Interviewer: How does a binder cover a helical surface where greasy side chains lie among charged ones? That is the problem posed by our target, a DUF357 domain-containing protein from Methanobacteriaceae.

The target sequence is: MIENLEWEEKILKDIDKLENNLKEIEGLNFSKKEEEAKLRAKDYMEDCKYYLKKGDQITSFECISYSHGLVDTLRIIHEII

The starting minibinder is: MSLEEVFERIAEYIRRIARENPEGGEAAERVAEEALRKARKGLESFEDYEEREEEIRGFLERLKLLFLAALEIAREENS

This is the structural model for those sequences.
Amino acid sequence: MIENLEWEEKILKDIDKLENNLKEIEGLNFSKKEEEAKLRAKDYMEDCKYYLKKGDQITSFECISYSHGLVDTLRIIHEII
Amino acid sequence: MSLEEVFERIAEYIRRIARENPEGGEAAERVAEEALRKARKGLESFEDYEEREEEIRGFLERLKLLFLAALEIAREENS
């Protein structure tokens, strides 16, 4: 069993990592669906920040997890990782 | 259905669909399985994990949508 973790700090680190990953892909040429995925990832990141401020850590975690998945899709398809 | 069973069913779905779609399926499976692994590990560490089972199930079902989106993107790049 994992004792009380400070989820806010964990989620804030995930946000910082996503922002760096978004910078990494900024200059790549994307198809229409890839551009939509990138924009959707940014929207979910903003949703994560919103729910984190409201104290809804589970919803915040869900939002940032989805954002990372979309950006990782682009990173994998473009062979960055 | 327990959360463990939900995780297992989603993982089985992902593996099955990835095998049925060799063009792009491997990339989509990598994204989805990593997301599922991280979600399982992270969500199980929440203090009120058991009290929010229904919300967590909804999130896990939405990971199927992430997988399908990744697959569609991967197919388009290979077409």

Designer: Its second and third helices and their connecting loop lie against that surface, mixing nonpolar packing with salt bridges. Every structure and outcome here is computed, and none is measured in an assay. Each mutant is built on and compared with the reference, the best design so far.

Interviewer: With I73F in the binder, is binding tightened or loosened?

Designer: Loosened, by the prediction. I73, on helix 3, rests against target E34, T73 and I77. The mutant has no reliable pose, so crowding by the larger ring is only a guess.

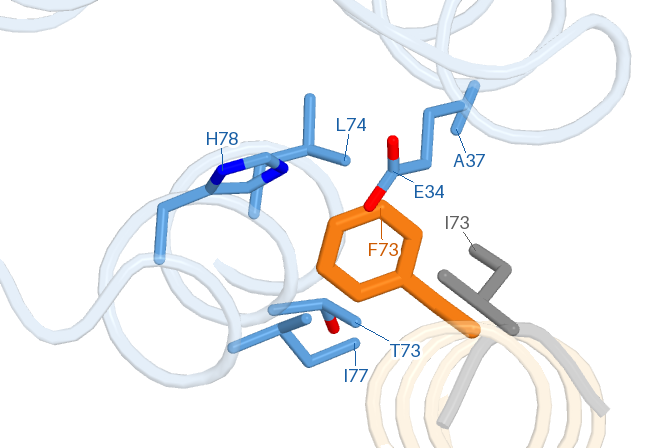
I73F laid onto the reference pose near target E34, T73 and I77, with the old side chain gray, the new one orange and target residues blue. In every panel, a dashed line is a polar contact in that particular model; the description keeps to bonds found in a majority of the models.

Interviewer: Would dropping the L43H and L66P mutant mean missing a better binder?

Designer: No, predicted binding declines. In the reference, L43 on helix 2 meets target F61, and L66 on helix 3 covers target Y66, G69 and L70. The mutant cannot be placed confidently. Histidine adds polarity and proline disrupts helices, so either could be responsible.

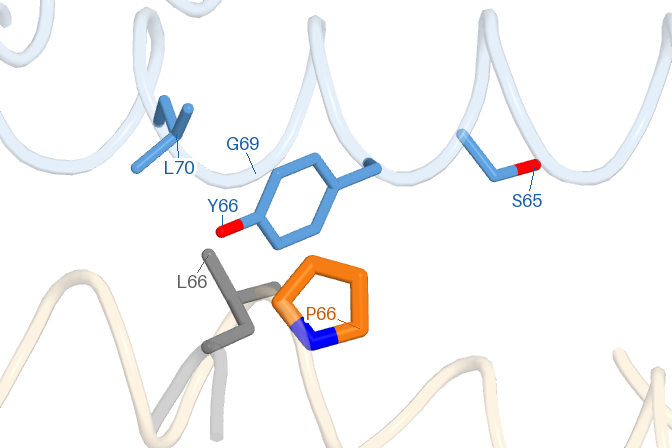
L66P beside target Y66, G69 and L70.

Interviewer: Should E47P be considered a gain-of-binding mutation?

Designer: Yes, the predicted gain is large, and this becomes the reference. In the binder's loop, E47 only grazes target N4, while proline grazes target N4 and W7. Those contacts hardly explain the gain; proline may stiffen the loop in a useful shape.

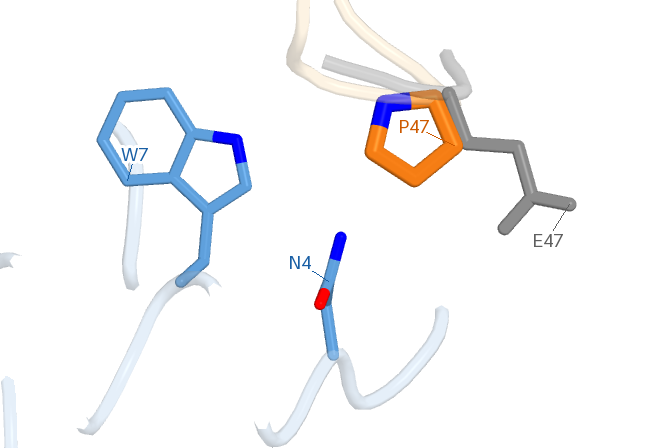
E47P beside target N4 and W7.

Interviewer: What would you expect V31Q with L65V to do to binding?

Designer: Probably weaken it greatly. V31, on helix 2, sits against target G69, T73 and I76, whereas L65 on helix 3 just brushes target Y66. A polar glutamine may suit that close packing poorly, but the mutant's pose is uncertain and neither mutation is tested alone.

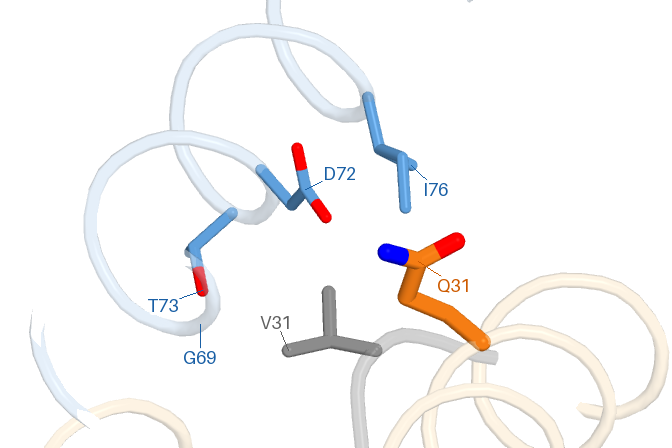
V31Q laid onto the reference pose near target G69, T73 and I76.

Interviewer: Which direction does binding move with A27V and E77R?

Designer: Upward in the prediction, so both join E47P in the reference. On helix 2, V27 packs against target I76, which alanine scarcely reaches. On helix 3, R77 replaces a like-charge encounter with target E34 by a salt bridge, keeping contact with target I77 but giving up a hydrogen bond to target S31. Packing also shifts elsewhere, with binder F59 and R62 gaining and I73 and A74 losing. Either mutation could supply the benefit.

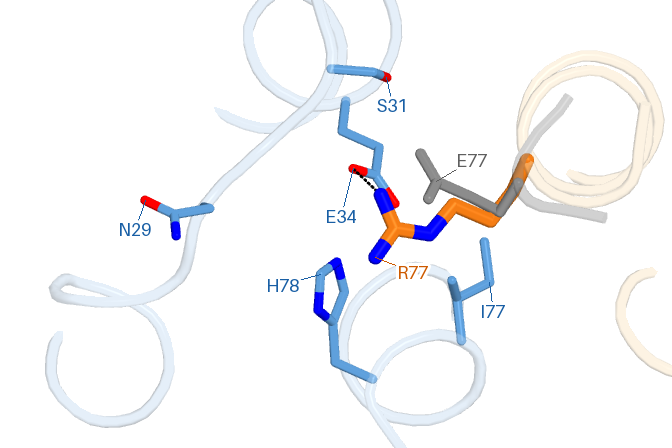
E77R beside target S31, E34 and I77.

Interviewer: Does I73Q tighten or loosen binding?

Designer: It loosens it sharply, as modelled. Both side chains touch target T73, but binder R77 loses its bridge to target E34 and other packing slips, although binder R52 gains a bridge to target D56. Given the phenylalanine result too, this position seems to need isoleucine's shape as well as its nonpolar character.

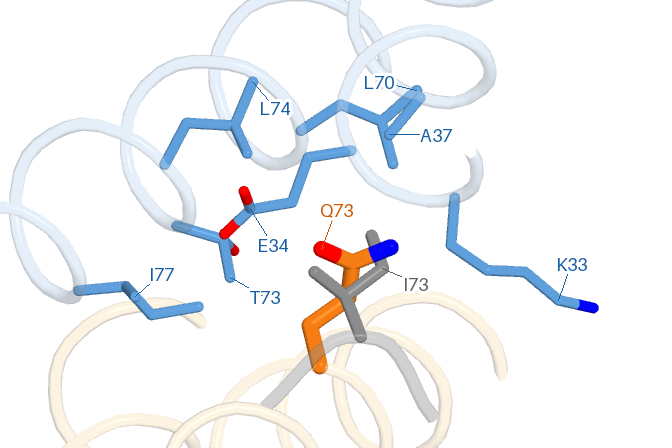
I73Q beside target E34, T73 and I77.

Interviewer: If I drop F46Y with L66A, do I miss a better binder?

Designer: No, predicted binding falls steeply. In the loop, Y46 keeps phenylalanine's contacts with target W7, Q57 and I58 and adds a hydrogen bond to Q57. Binder A66 still touches target Y66 but no longer covers G69 and L70. That lost packing is a plausible cause, though tyrosine may contribute.

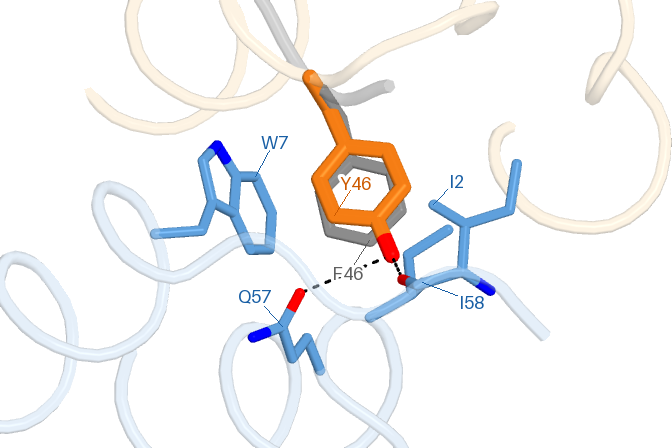
F46Y beside target W7, Q57 and I58.

Interviewer: Does L66V count as a gain-of-binding mutation?

Designer: No, it brings a large computed loss. Valine keeps target Y66 and G69 but falls short of L70, and new contacts elsewhere, including a bridge from binder K38 to target D72, do not compensate. Leucine's reach may matter, as may its greater comfort in a helix.

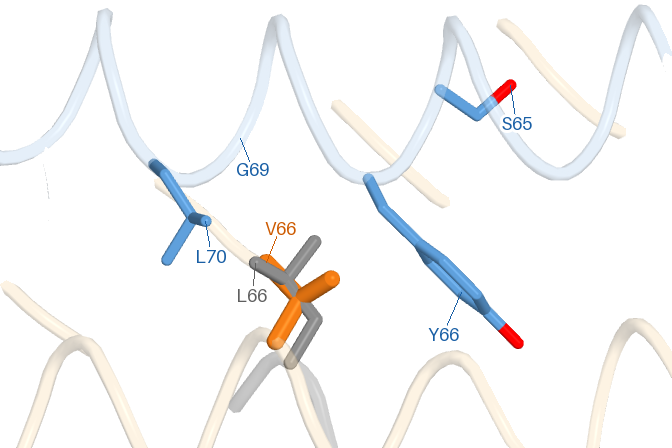
L66V beside target Y66, G69 and L70.

Interviewer: What do you expect L66W to do to binding, if anything?

Designer: Probably weaken it a great deal. Tryptophan keeps all of leucine's partners and hydrogen bonds to the backbone of target Y66, yet binder F46, R62 and A70 each lose packing. I infer that its bulk shifts the interface, so reach alone is insufficient.

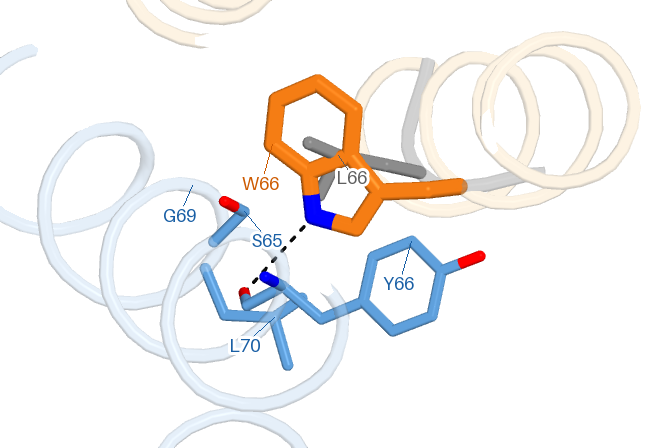
L66W beside target Y66, G69 and L70.

Interviewer: Which way does binding move with F59Y and A74S?

Designer: It stays about flat in the prediction, and neither is kept. Both sit on helix 3. Y59 retains the ring's packing against target F61 and E62, and trades packing on S65 for a hydrogen bond. Binder A74 only skims target I77, and serine skims target T73 and I77. The added hydroxyls seem tolerated, though opposing effects could cancel.

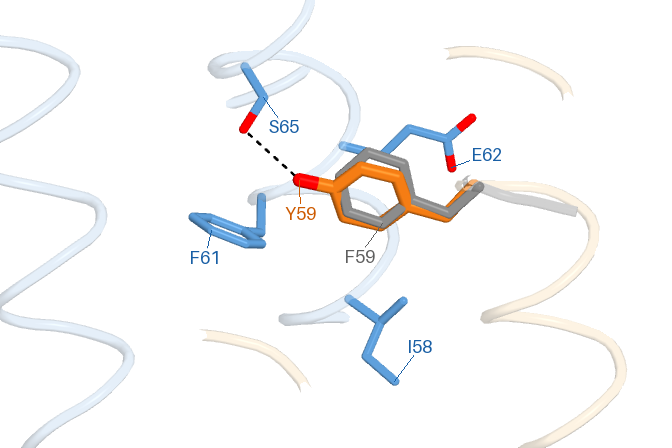
F59Y beside target F61, E62 and S65.

Interviewer: With R62P, is binding tighter or looser?

Designer: Looser, by the look of the model. R62, on helix 3, lies against target E62 and forms a salt bridge with it. Proline gives up both interactions and merely brushes target Y66. It may also distort the helix.

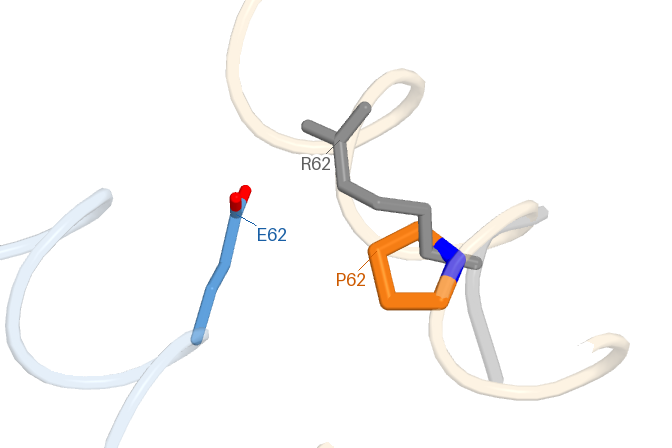
R62P beside target E62.

Interviewer: Would leaving out E76F cost us a better binder?

Designer: No, it is predicted to bind about the same, so the reference stands. Glutamate and phenylalanine at this helix 3 position both lean on target K33, which suggests the contact is not very selective.

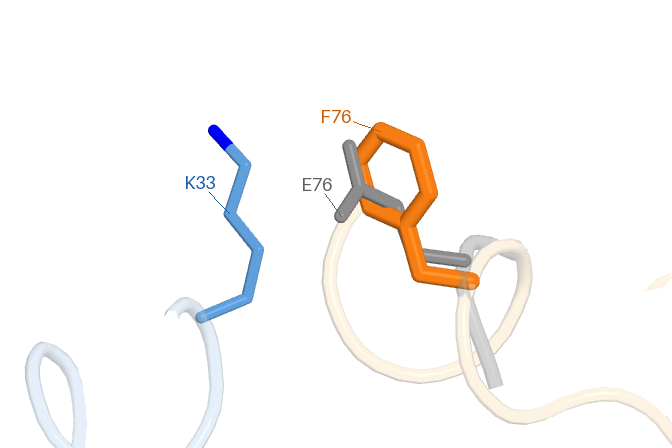
E76F beside target K33.

Interviewer: Is R30Y a gain-of-binding mutation?

Designer: No, it loses predicted binding. On helix 2, tyrosine rests on target I76 as arginine does, and binder R52 gains a bridge to target D56. The contacts do not account for the decline.

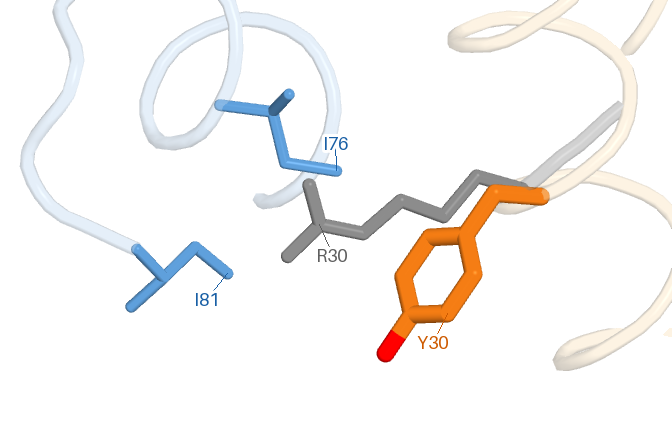
R30Y beside target I76 and I81.

Interviewer: What effect on binding would you expect from R30W?

Designer: Probably a weakening. Tryptophan keeps target I76 and extends to I81, while binder E76 gains a hydrogen bond to target S31. Touching more nonpolar surface is apparently not enough to replace arginine.

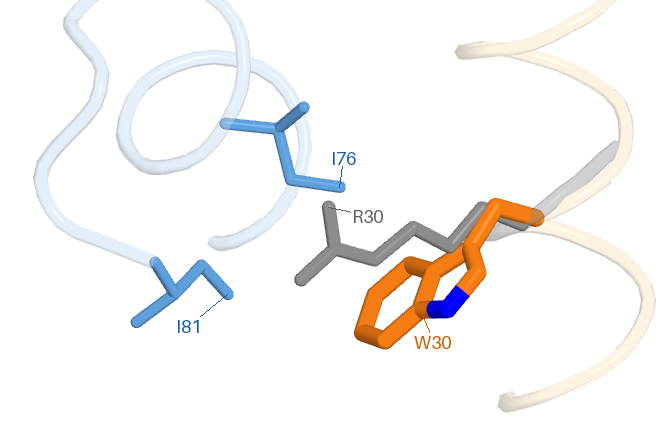
R30W beside target I76 and I81.

Interviewer: Where does binding go with R30E?

Designer: Downward, as computed. The target I76 contact persists, and binder E76 again bonds to target S31. Tyrosine, tryptophan and glutamate all remove a positive charge, which may matter against this acidic target, although no R30 salt bridge appears.

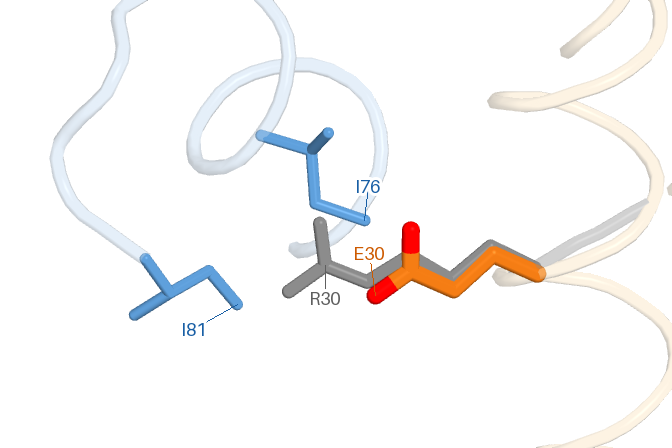
R30E beside target I76 and I81.

Interviewer: And with F46L, is binding tightened or loosened?

Designer: Tightened, according to the prediction, and the mutation is carried forward. From the loop, leucine meets target W7, Q57 and I58, just as phenylalanine does. The partners alone give no explanation; perhaps the smaller, more flexible side chain settles among them more easily.

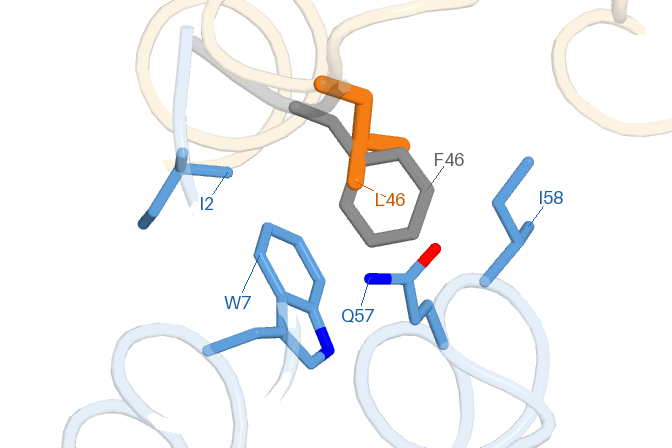
F46L beside target W7, Q57 and I58.

Interviewer: Which design ranks highest overall?

Designer: The one carrying A27V, F46L, E47P and E77R. It is predicted to bind far better than the start, with a confidently modelled interface.

Its sequence is: MSLEEVFERIAEYIRRIARENPEGGEVAERVAEEALRKARKGLESLPDYEEREEEIRGFLERLKLLFLAALEIARERNS

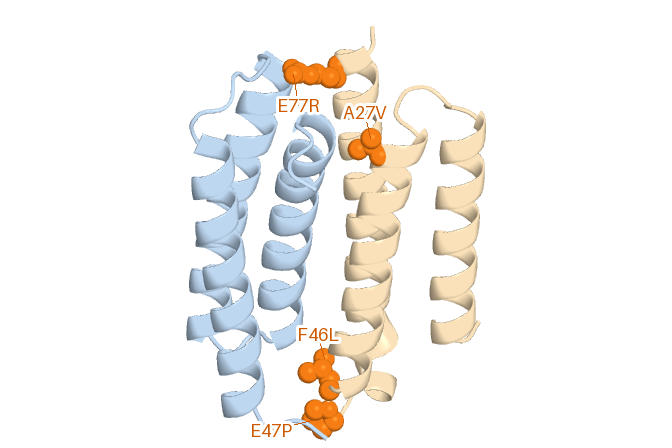
The whole final complex, with the target pale blue, the binder pale orange and side chains that differ from the start as orange spheres.

Interviewer: So what does this target want from a binder?

Designer: The predictions favor moderately sized aliphatic side chains at the packed positions: binder L66 over target Y66, G69 and L70, binder I73 on target T73, and binder L46 against target W7, Q57 and I58, with proline next in the loop. Binder V27, V31 and L43 fit that pattern, though their evidence comes from paired mutations.

Around that packing, they favor arginine at binder positions 62 and 77, facing target E62 and E34, although the evidence rests on a proline substitution and a paired mutation respectively. Arginine is also preferred at binder position 30, while positions 59, 74 and 76 appear more forgiving.

They argue against shrinking or enlarging binder L66, putting phenylalanine or glutamine at its position 73, and placing proline within the contacting stretch of helix 3. An extra hydrogen bond or a bigger ring does not by itself improve predicted binding.